Nanobody substitutions against a SpoVG-like protein

A phenylalanine that presents its ring from a β-strand is the landmark of this site on the SpoVG-like protein of Candidatus Deianiraea vastatrix. The site also takes in other aromatic and charged strand residues, a loop carrying a glutamine and an asparagine, and a loop with adjacent lysines. Every structure and binding outcome described here comes from computation, and none from experiment.

Target sequence: MNDYVTEINIEIVKPQNGLIGFANIVIEGNIYLFGIAIYKKLNAEGYRLLYPKKNGFSLFHPINKETSIAIEEAIFSKLKSVINKSCEGYDRYNSDNNSSL

Starting nanobody sequence: EVQLVESGGGLVRAGGSLRLSCAASLRTSSLYILIMGWFRQDPGKEREFVAAISRFSGRTSYPDSVKGRFTISKDNARNAVYLQMNNLKPEDTAVYYCAVIAMDVDVGELQDYWGQGTQVTVSS

In silico complex, binder last:
């Protein structure tokens, strides 16, 4: 965990319209941010984030590219770990992408 | 889109306890509940935040006025949230509202939904 994003919690949901989950993060151990949506890109590899809005207004968002990338890297790294661990924990050690048994 | 049903309110003596319950019913698959919580309101006053819990992480938040006396908890399988209220004081008398914040993925925005409220009365 880097010093900037000090805690990440990923909630995987049933995929719908590209949505695969939500992230909650803690910034520098002090600021809790929730409601960041995680989408799988439709026609490319990888993921994108949607920062929460209400009544047409952004509730929060990064204000520069460096911060946006830092948050993305943290969330996507954790997401890949969660997805990979879930697949490994699901199979009985004998399944890669083919659940033989 | 989300129906919230509160229960557990009533009359109790100061120093007593009550447990409020709230069950959420989702009528559409486009909504994802992210936060569940409780607010309270006296007539003619602004609604006061009481407690919130993150549906997935379980992180909780309380104002100083109830911290240590009230405990929020959840049951994700039932889409339910509970408020255990201990050491109740007359100033805790209010209508208590269950609330959720959900993401509506069809419009890409957070939405808030509220229950009808349940009366809590704390007598001296």
């Amino acid at each position: 965990m880097n010093d900037y994003v000090t805690e990440i919690n990923i909630e995987i949901v049933k995929p719908q319209n590209g949505l695969i989950g939500f992230a909650n993060i803690v910034i520098e151990g002090n600021i809790y941010l929730f409601g960041i949506a995680i989408y799988k890109k439709l026609n490319a590899e990888g993921y994108r984030l949607l920062y929460p809005k209400k009544n047409g207004f952004s509730l929060f968002h990064p204000i520069n590219k460096e911060t946006s990338i830092a948050i993305e890297e943290a969330i996507f790294s954790k997401l890949k770990s969660v997805i990979n661990k879930s697949c490994e924990g699901y199979d009985r050690y004998n399944s890669d992408n083919n659940s033989s048994l | 889109e989300v129906q919230l049903v509160e229960s557990g309110g009533g009359l109790v003596r100061a120093g007593g306890s009550l447990r409020l319950s709230c069950a959420a019913s989702l009528r559409t698959s486009s909504l994802y509940i992210l936060i569940m919580g409780w607010f309270r309101q006296d007539p003619g006053k602004e609604r006061e935040f009481v407690a919130a819990i993150s549906r997935f992480s379980g992180r909780t938040s309380y104002p100083d006025s109830v911290k240590g006396r009230f405990t929020i908890s959840k049951d994700n399988a039932r889409n339910a949230v509970y408020l255990q209220m201990n050491n109740l004081k007359p100033e805790d008398t209010a209508v208590y509202y269950c609330a959720v914040i959900a993401m509506d993925v069809d419009v890409g925005e957070l939405q808030d939904y509220w229950g009808q409220g349940t009366q809590v009365t704390v007598s001296s």

Residues are numbered sequentially along each chain, without an antibody numbering scheme. At the start, the binder's CDR1 meets the target's F22 and F34, CDR2 lies along the strands bearing E7, N9, E11 and N24, and CDR3 reaches from L19 to the loop containing K53 and K54. Each variant is made from, and compared with, the best design so far, called the template.

1. V105I, in CDR3, is predicted to weaken binding. The binder's V105 rests against the target's L19. Isoleucine keeps that contact, reaches Q16 and hydrogen-bonds through its backbone to Y39, while other CDR3 residues gain contacts with P52 and K53. In CDR1, however, the binder's Y32 loses L19 and its hydrogen bonds to the target's Q16 and K14 backbone. Those losses may outweigh the gains, and V105 stays.

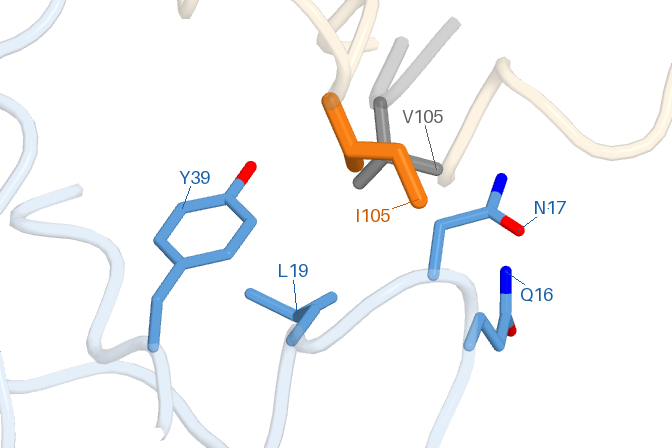
V105I near the target's Q16, N17, L19 and Y39, with the old side chain in gray, the new one in orange and target residues in blue. Only one of the repeated predictions is pictured each time, with dashes for its possible hydrogen bonds; the text follows the consensus of the predictions, so the two can differ.

2. R59S, in CDR2, comes out behind in the prediction. The arginine forms a salt bridge with the target's E7 and lies against the target's Y32. Serine has neither the charge nor the reach for that role, which is a plausible cause, although the variant's position on the target is too uncertain to describe its contacts. The template keeps R59.

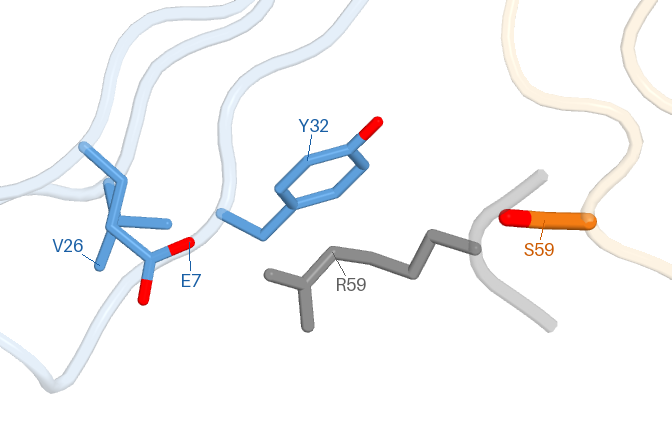
R59S with the target's E7, V26 and Y32.

3. With L34F, in CDR1, predicted binding weakens sharply. The binder's leucine nestles against the target's F22 and F34, and the model cannot place the phenylalanine variant reliably. Another aromatic ring might seem a natural partner for these residues, but a broad, rigid side chain may not fit where leucine does. L34 is retained.

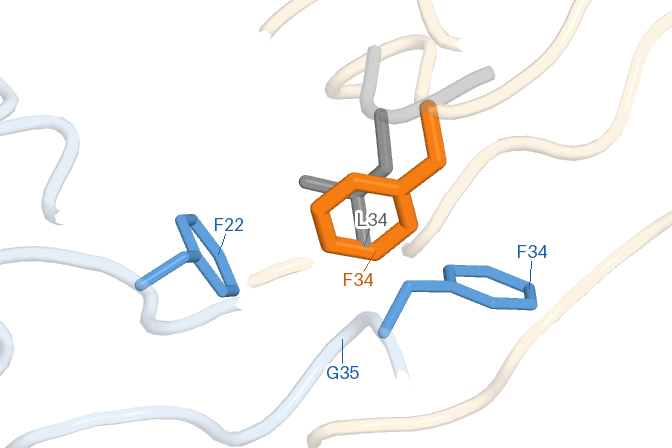
L34F beside the target's F22, F34 and G35.

4. I35A, at the next CDR1 position, is predicted to strengthen binding. Alanine still touches the target's F34, as isoleucine did. In CDR3, the binder's I101 loses contact with that ring and D106 gains a hydrogen bond to the target's N17. The smaller side chain may let the loops settle differently, though the contacts offer no clear explanation. I35A enters the template.

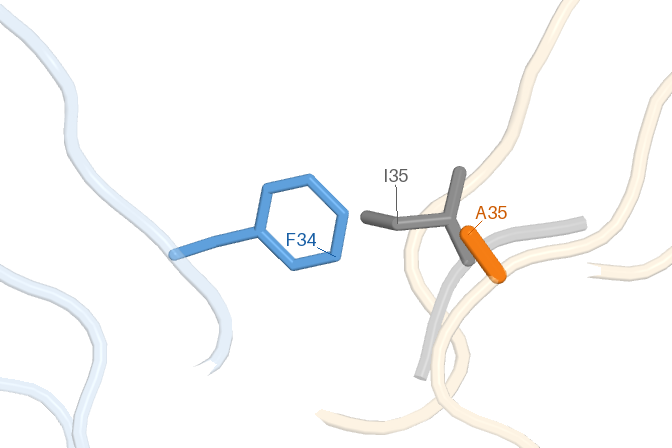
I35A next to the target's F34.

5. M103F, in CDR3, puts the design far ahead in the prediction. Methionine touches only the target's F22, whereas phenylalanine also meets L19, A37 and L50. The ring probably fills a hydrophobic patch that the slimmer side chain left largely uncovered. Elsewhere, the backbone of the binder's S29 gains a hydrogen bond to the target's Q16, and E109 loses some contact with the target's N55. The template now carries A35 and F103.

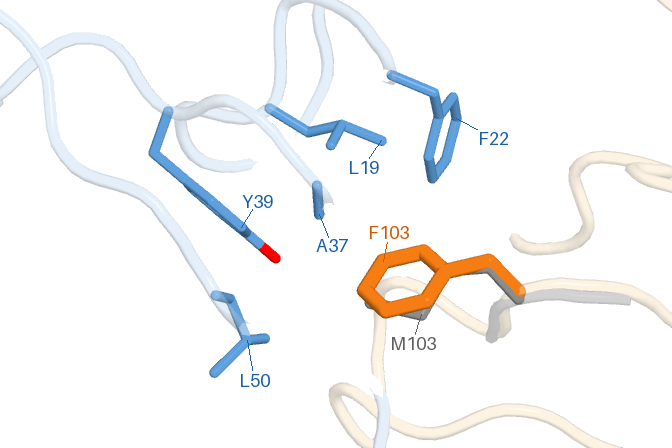
M103F among the target's L19, F22, A37, Y39 and L50.

6. L34W, S57I and V105S together are predicted to weaken binding. The tryptophan gives up the target's F22, keeps F34, reaches P52 and hydrogen-bonds to the G35 backbone. In CDR2, I57 sits against the target's N9, N24 and Y32, which serine only grazes. S105 stays by L19 and forms hydrogen bonds to N17 and, through its backbone, Y39. Meanwhile the binder's Y32 and S29 backbone lose their hydrogen bonds to Q16, though the S29 side chain makes one, and A35 leaves the target's F34. No single substitution can be blamed, and none is kept.

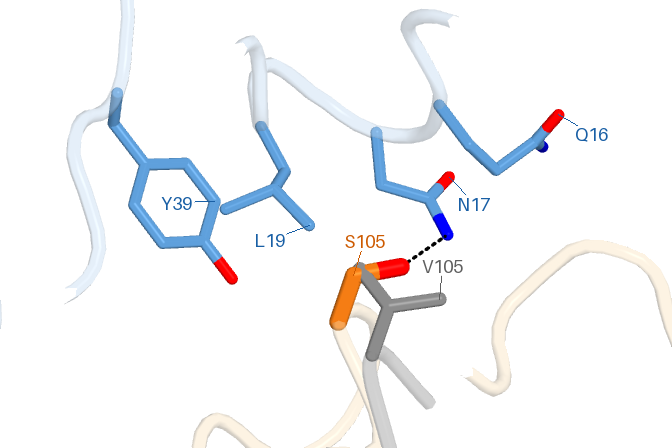
V105S with the target's Q16, N17, L19 and Y39.

7. V105T also falls behind the template in the prediction. Valine here touches the target's Q16 and L19. Threonine, similar in shape but polar, trades L19 for N17 and hydrogen-bonds to Y39, while the binder's S29 and Y32 lose their hydrogen bonds to Q16. As with isoleucine and serine, a new bond to Y39 coincides with a disturbed hold on Q16, suggesting that valine better preserves the fit of CDR1. V105 remains.

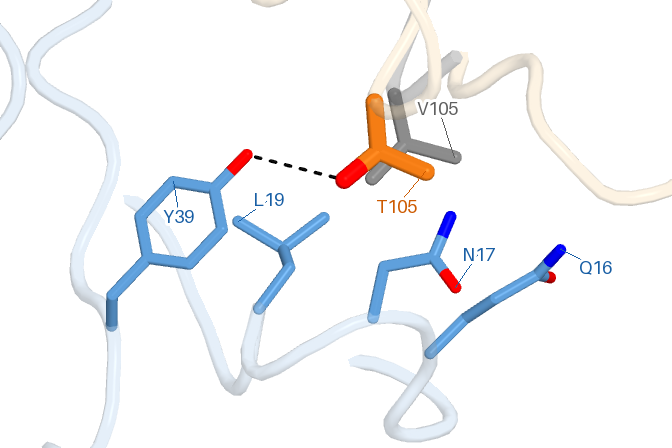
V105T with the target's Q16, N17, L19 and Y39.

8. L110Q, in CDR3, leaves predicted binding essentially unchanged. Both side chains lie against the target's P52, and both residues make a backbone-to-backbone hydrogen bond with K53. That bond needs no particular side chain, which may explain why a polar residue serves as well as leucine. The template keeps L110.

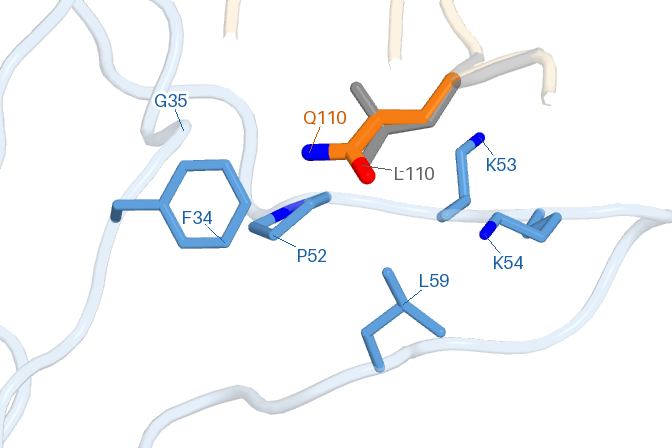
L110Q near the target's F34, G35, P52, K53, K54 and L59.

9. F103P is predicted to weaken binding severely, and no dependable arrangement of the complex emerges. Proline cannot span the target's L19, F22, A37 and L50 as phenylalanine does, and it also restricts the backbone. Lost hydrophobic contact and a distorted CDR3 are both possible causes. F103 stays.

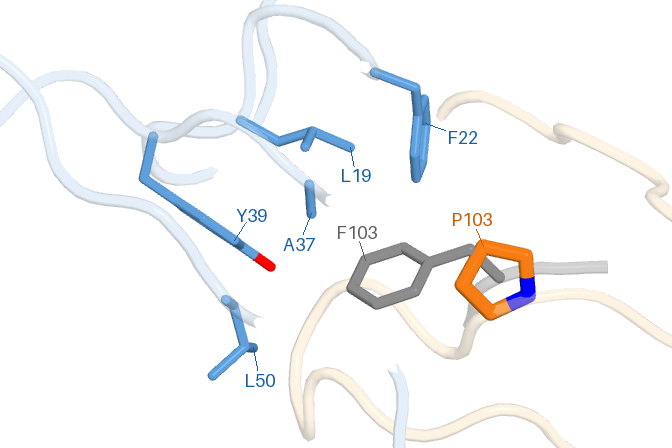
F103P with the target's L19, F22, A37, Y39 and L50.

10. L34W, now on its own, comes out far behind in the prediction. Tryptophan touches the target's F34 and G35 but loses leucine's contact with F22. The binder's S29 and Y32 lose their hydrogen bonds to Q16, and A35 parts from the target's F34, against a small gain between L110 and the target's K54. Taken with L34F, this suggests that an aromatic side chain here pushes CDR1 out of place. The leucine is kept.

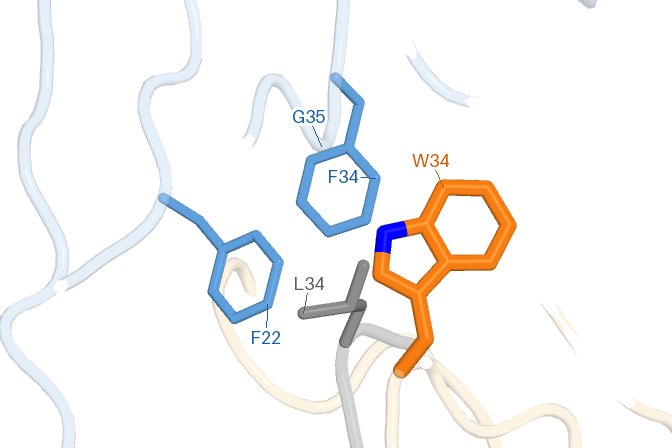
L34W beside the target's F22, F34 and G35.

11. D112E, in CDR3, makes no appreciable difference to the prediction. Aspartate and glutamate each lie against the target's K54 and form a salt bridge with it. The flexible lysine can presumably accommodate either length of acid. D112 remains in the template.

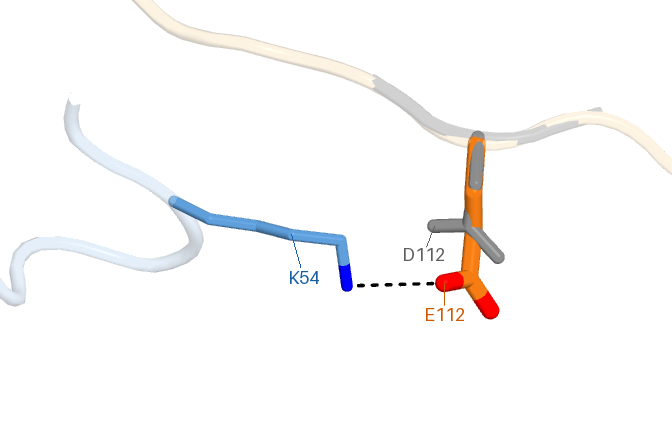
D112E with the target's K54.

12. For F56Y, in CDR2, predicted binding is about level with the template. Tyrosine keeps phenylalanine's contact with the target's E11 and extends to V13. Its hydroxyl gains no hydrogen bond to the target, and the extra contact seems to be worth little. F56 stays.

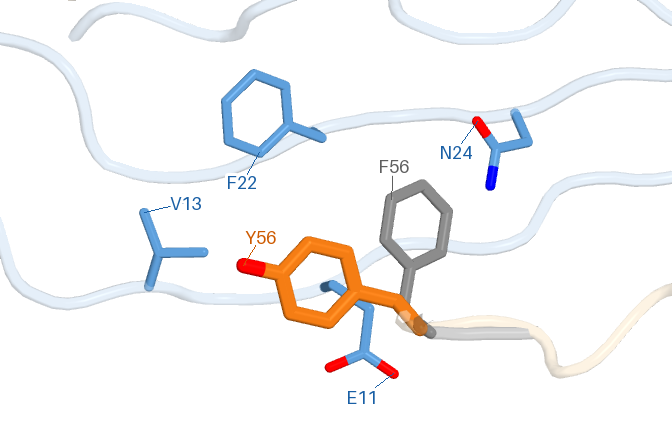
F56Y near the target's E11, V13, F22 and N24.

13. Combining F103Q, V105I and L110F in CDR3 is predicted to weaken binding greatly. The template's residues at these positions cover the target's hydrophobic patch, Q16 and P52, but the variant is modelled too uncertainly to say what replaces those contacts. Putting a polar amide in place of the F103 ring is a likely contributor. Yet V105I was unfavorable in an earlier template and L110F is untested alone, so the cause cannot be assigned. All three are dropped.

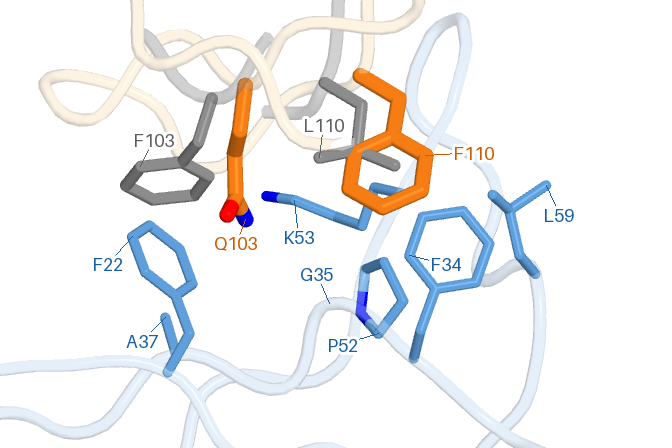
L110F and F103Q with the target's F22, F34, G35, A37, P52, K53 and L59.

14. T28S, S54N and G108E together come out ahead in the prediction. Position 28, in CDR1, makes no lasting target contact with either side chain. In CDR2, S54 only brushes the target's Y32, whereas asparagine hydrogen-bonds to both that tyrosine and N24. In CDR3, G108 hardly meets L50 and K53, but glutamate lies along L50, hydrogen-bonds to Y39 and forms a salt bridge with R48. These well-matched polar contacts probably explain the gain, although their separate shares are unknown. All three substitutions join the template.

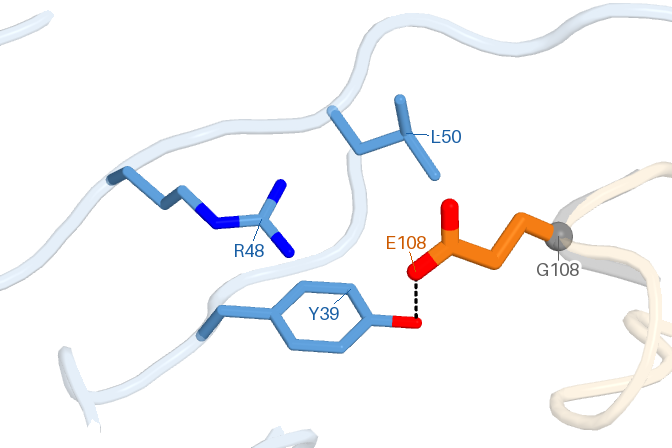
G108E with the target's Y39, R48 and L50.

15. L34M, F56R and L110Q jointly leave the prediction about where it was. Methionine, flexible and close to leucine in size, keeps the target's F22 and F34, and Q110 again preserves the contacts with P52 and K53. R56 exchanges phenylalanine's contact with F22 for V13 and adds a salt bridge with E11. The binder's N54 gains the target's F34, but R59 loses its salt bridge with E7, so gains and losses may cancel. The template is unchanged.

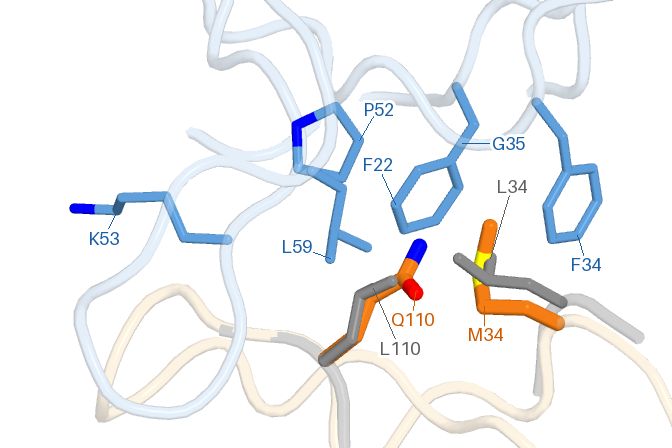
L110Q and L34M with the target's F22, F34, G35, P52, K53 and L59.

16. Y32W, L34G and F56A in combination are predicted to weaken binding. The binder's W32 retains tyrosine's contacts with V13, L19 and F22 and a hydrogen bond to Q16, but not the bond to the K14 backbone. G34 loses F22 and scarcely reaches the target's F34, and A56 keeps E11 but also loses F22. A new salt bridge from the binder's R55 to E11 does not appear to compensate. Thinner coverage of the target's phenylalanines is a reasonable explanation, though no substitution is isolated, and none is adopted.

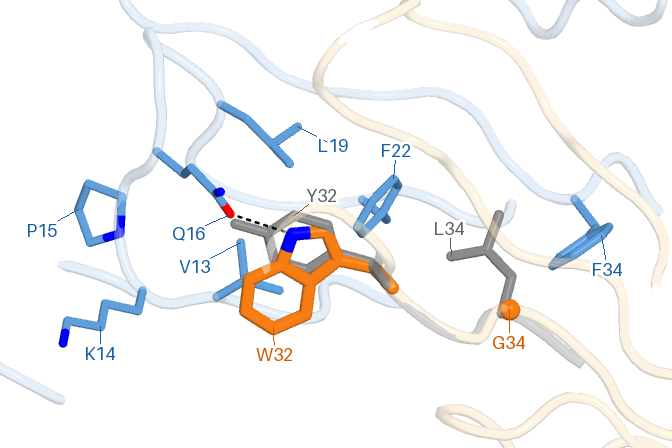
Y32W and L34G with the target's V13, K14, P15, Q16, L19, F22 and F34.

The best design overall is variant 14, which carries T28S, I35A, S54N, M103F and G108E. It comes out far ahead of the starting nanobody in the prediction, and its interface is modelled with confidence.

Final nanobody sequence: EVQLVESGGGLVRAGGSLRLSCAASLRSSSLYILAMGWFRQDPGKEREFVAAINRFSGRTSYPDSVKGRFTISKDNARNAVYLQMNNLKPEDTAVYYCAVIAFDVDVEELQDYWGQGTQVTVSS

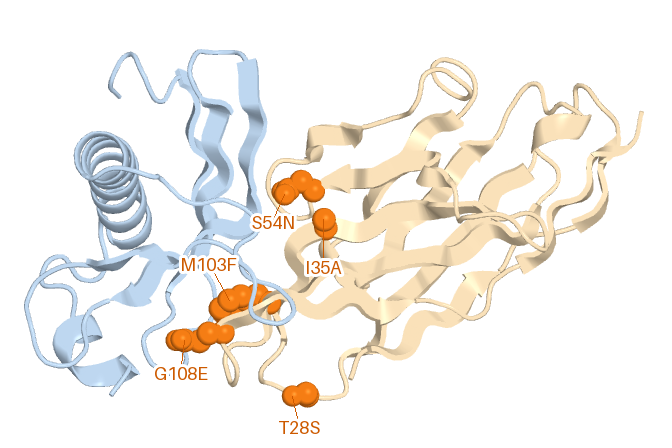
The whole final complex, with the target in pale blue, the binder in pale orange and the side chains that differ from the start as orange spheres.

On this target, the predictions favor hydrophobic side chains sized to their positions. The clearest gain comes from phenylalanine at binder position 103, across the target's L19, F22, A37 and L50. Position 34 suits leucine, or perhaps methionine, against the target's F22 and F34, and position 35 prefers alanine to isoleucine. The binder's Y32 and V105 cover L19, with Y32 also hydrogen-bonding to the target's K14 backbone and Q16.

Around this core, the predictions favor complementary polar groups: R59 for the target's E7, an acid at 112 for K54 and, on the evidence of a combined variant, N54 for the target's N24 and Y32 and E108 for Y39 and R48. Binder positions 56 and 110 tolerate some variation. The predictions argue against aromatic rings at 34, proline at 103, serine at 59, and replacements of V105 that add contacts while loosening CDR1's hold on the target's Q16.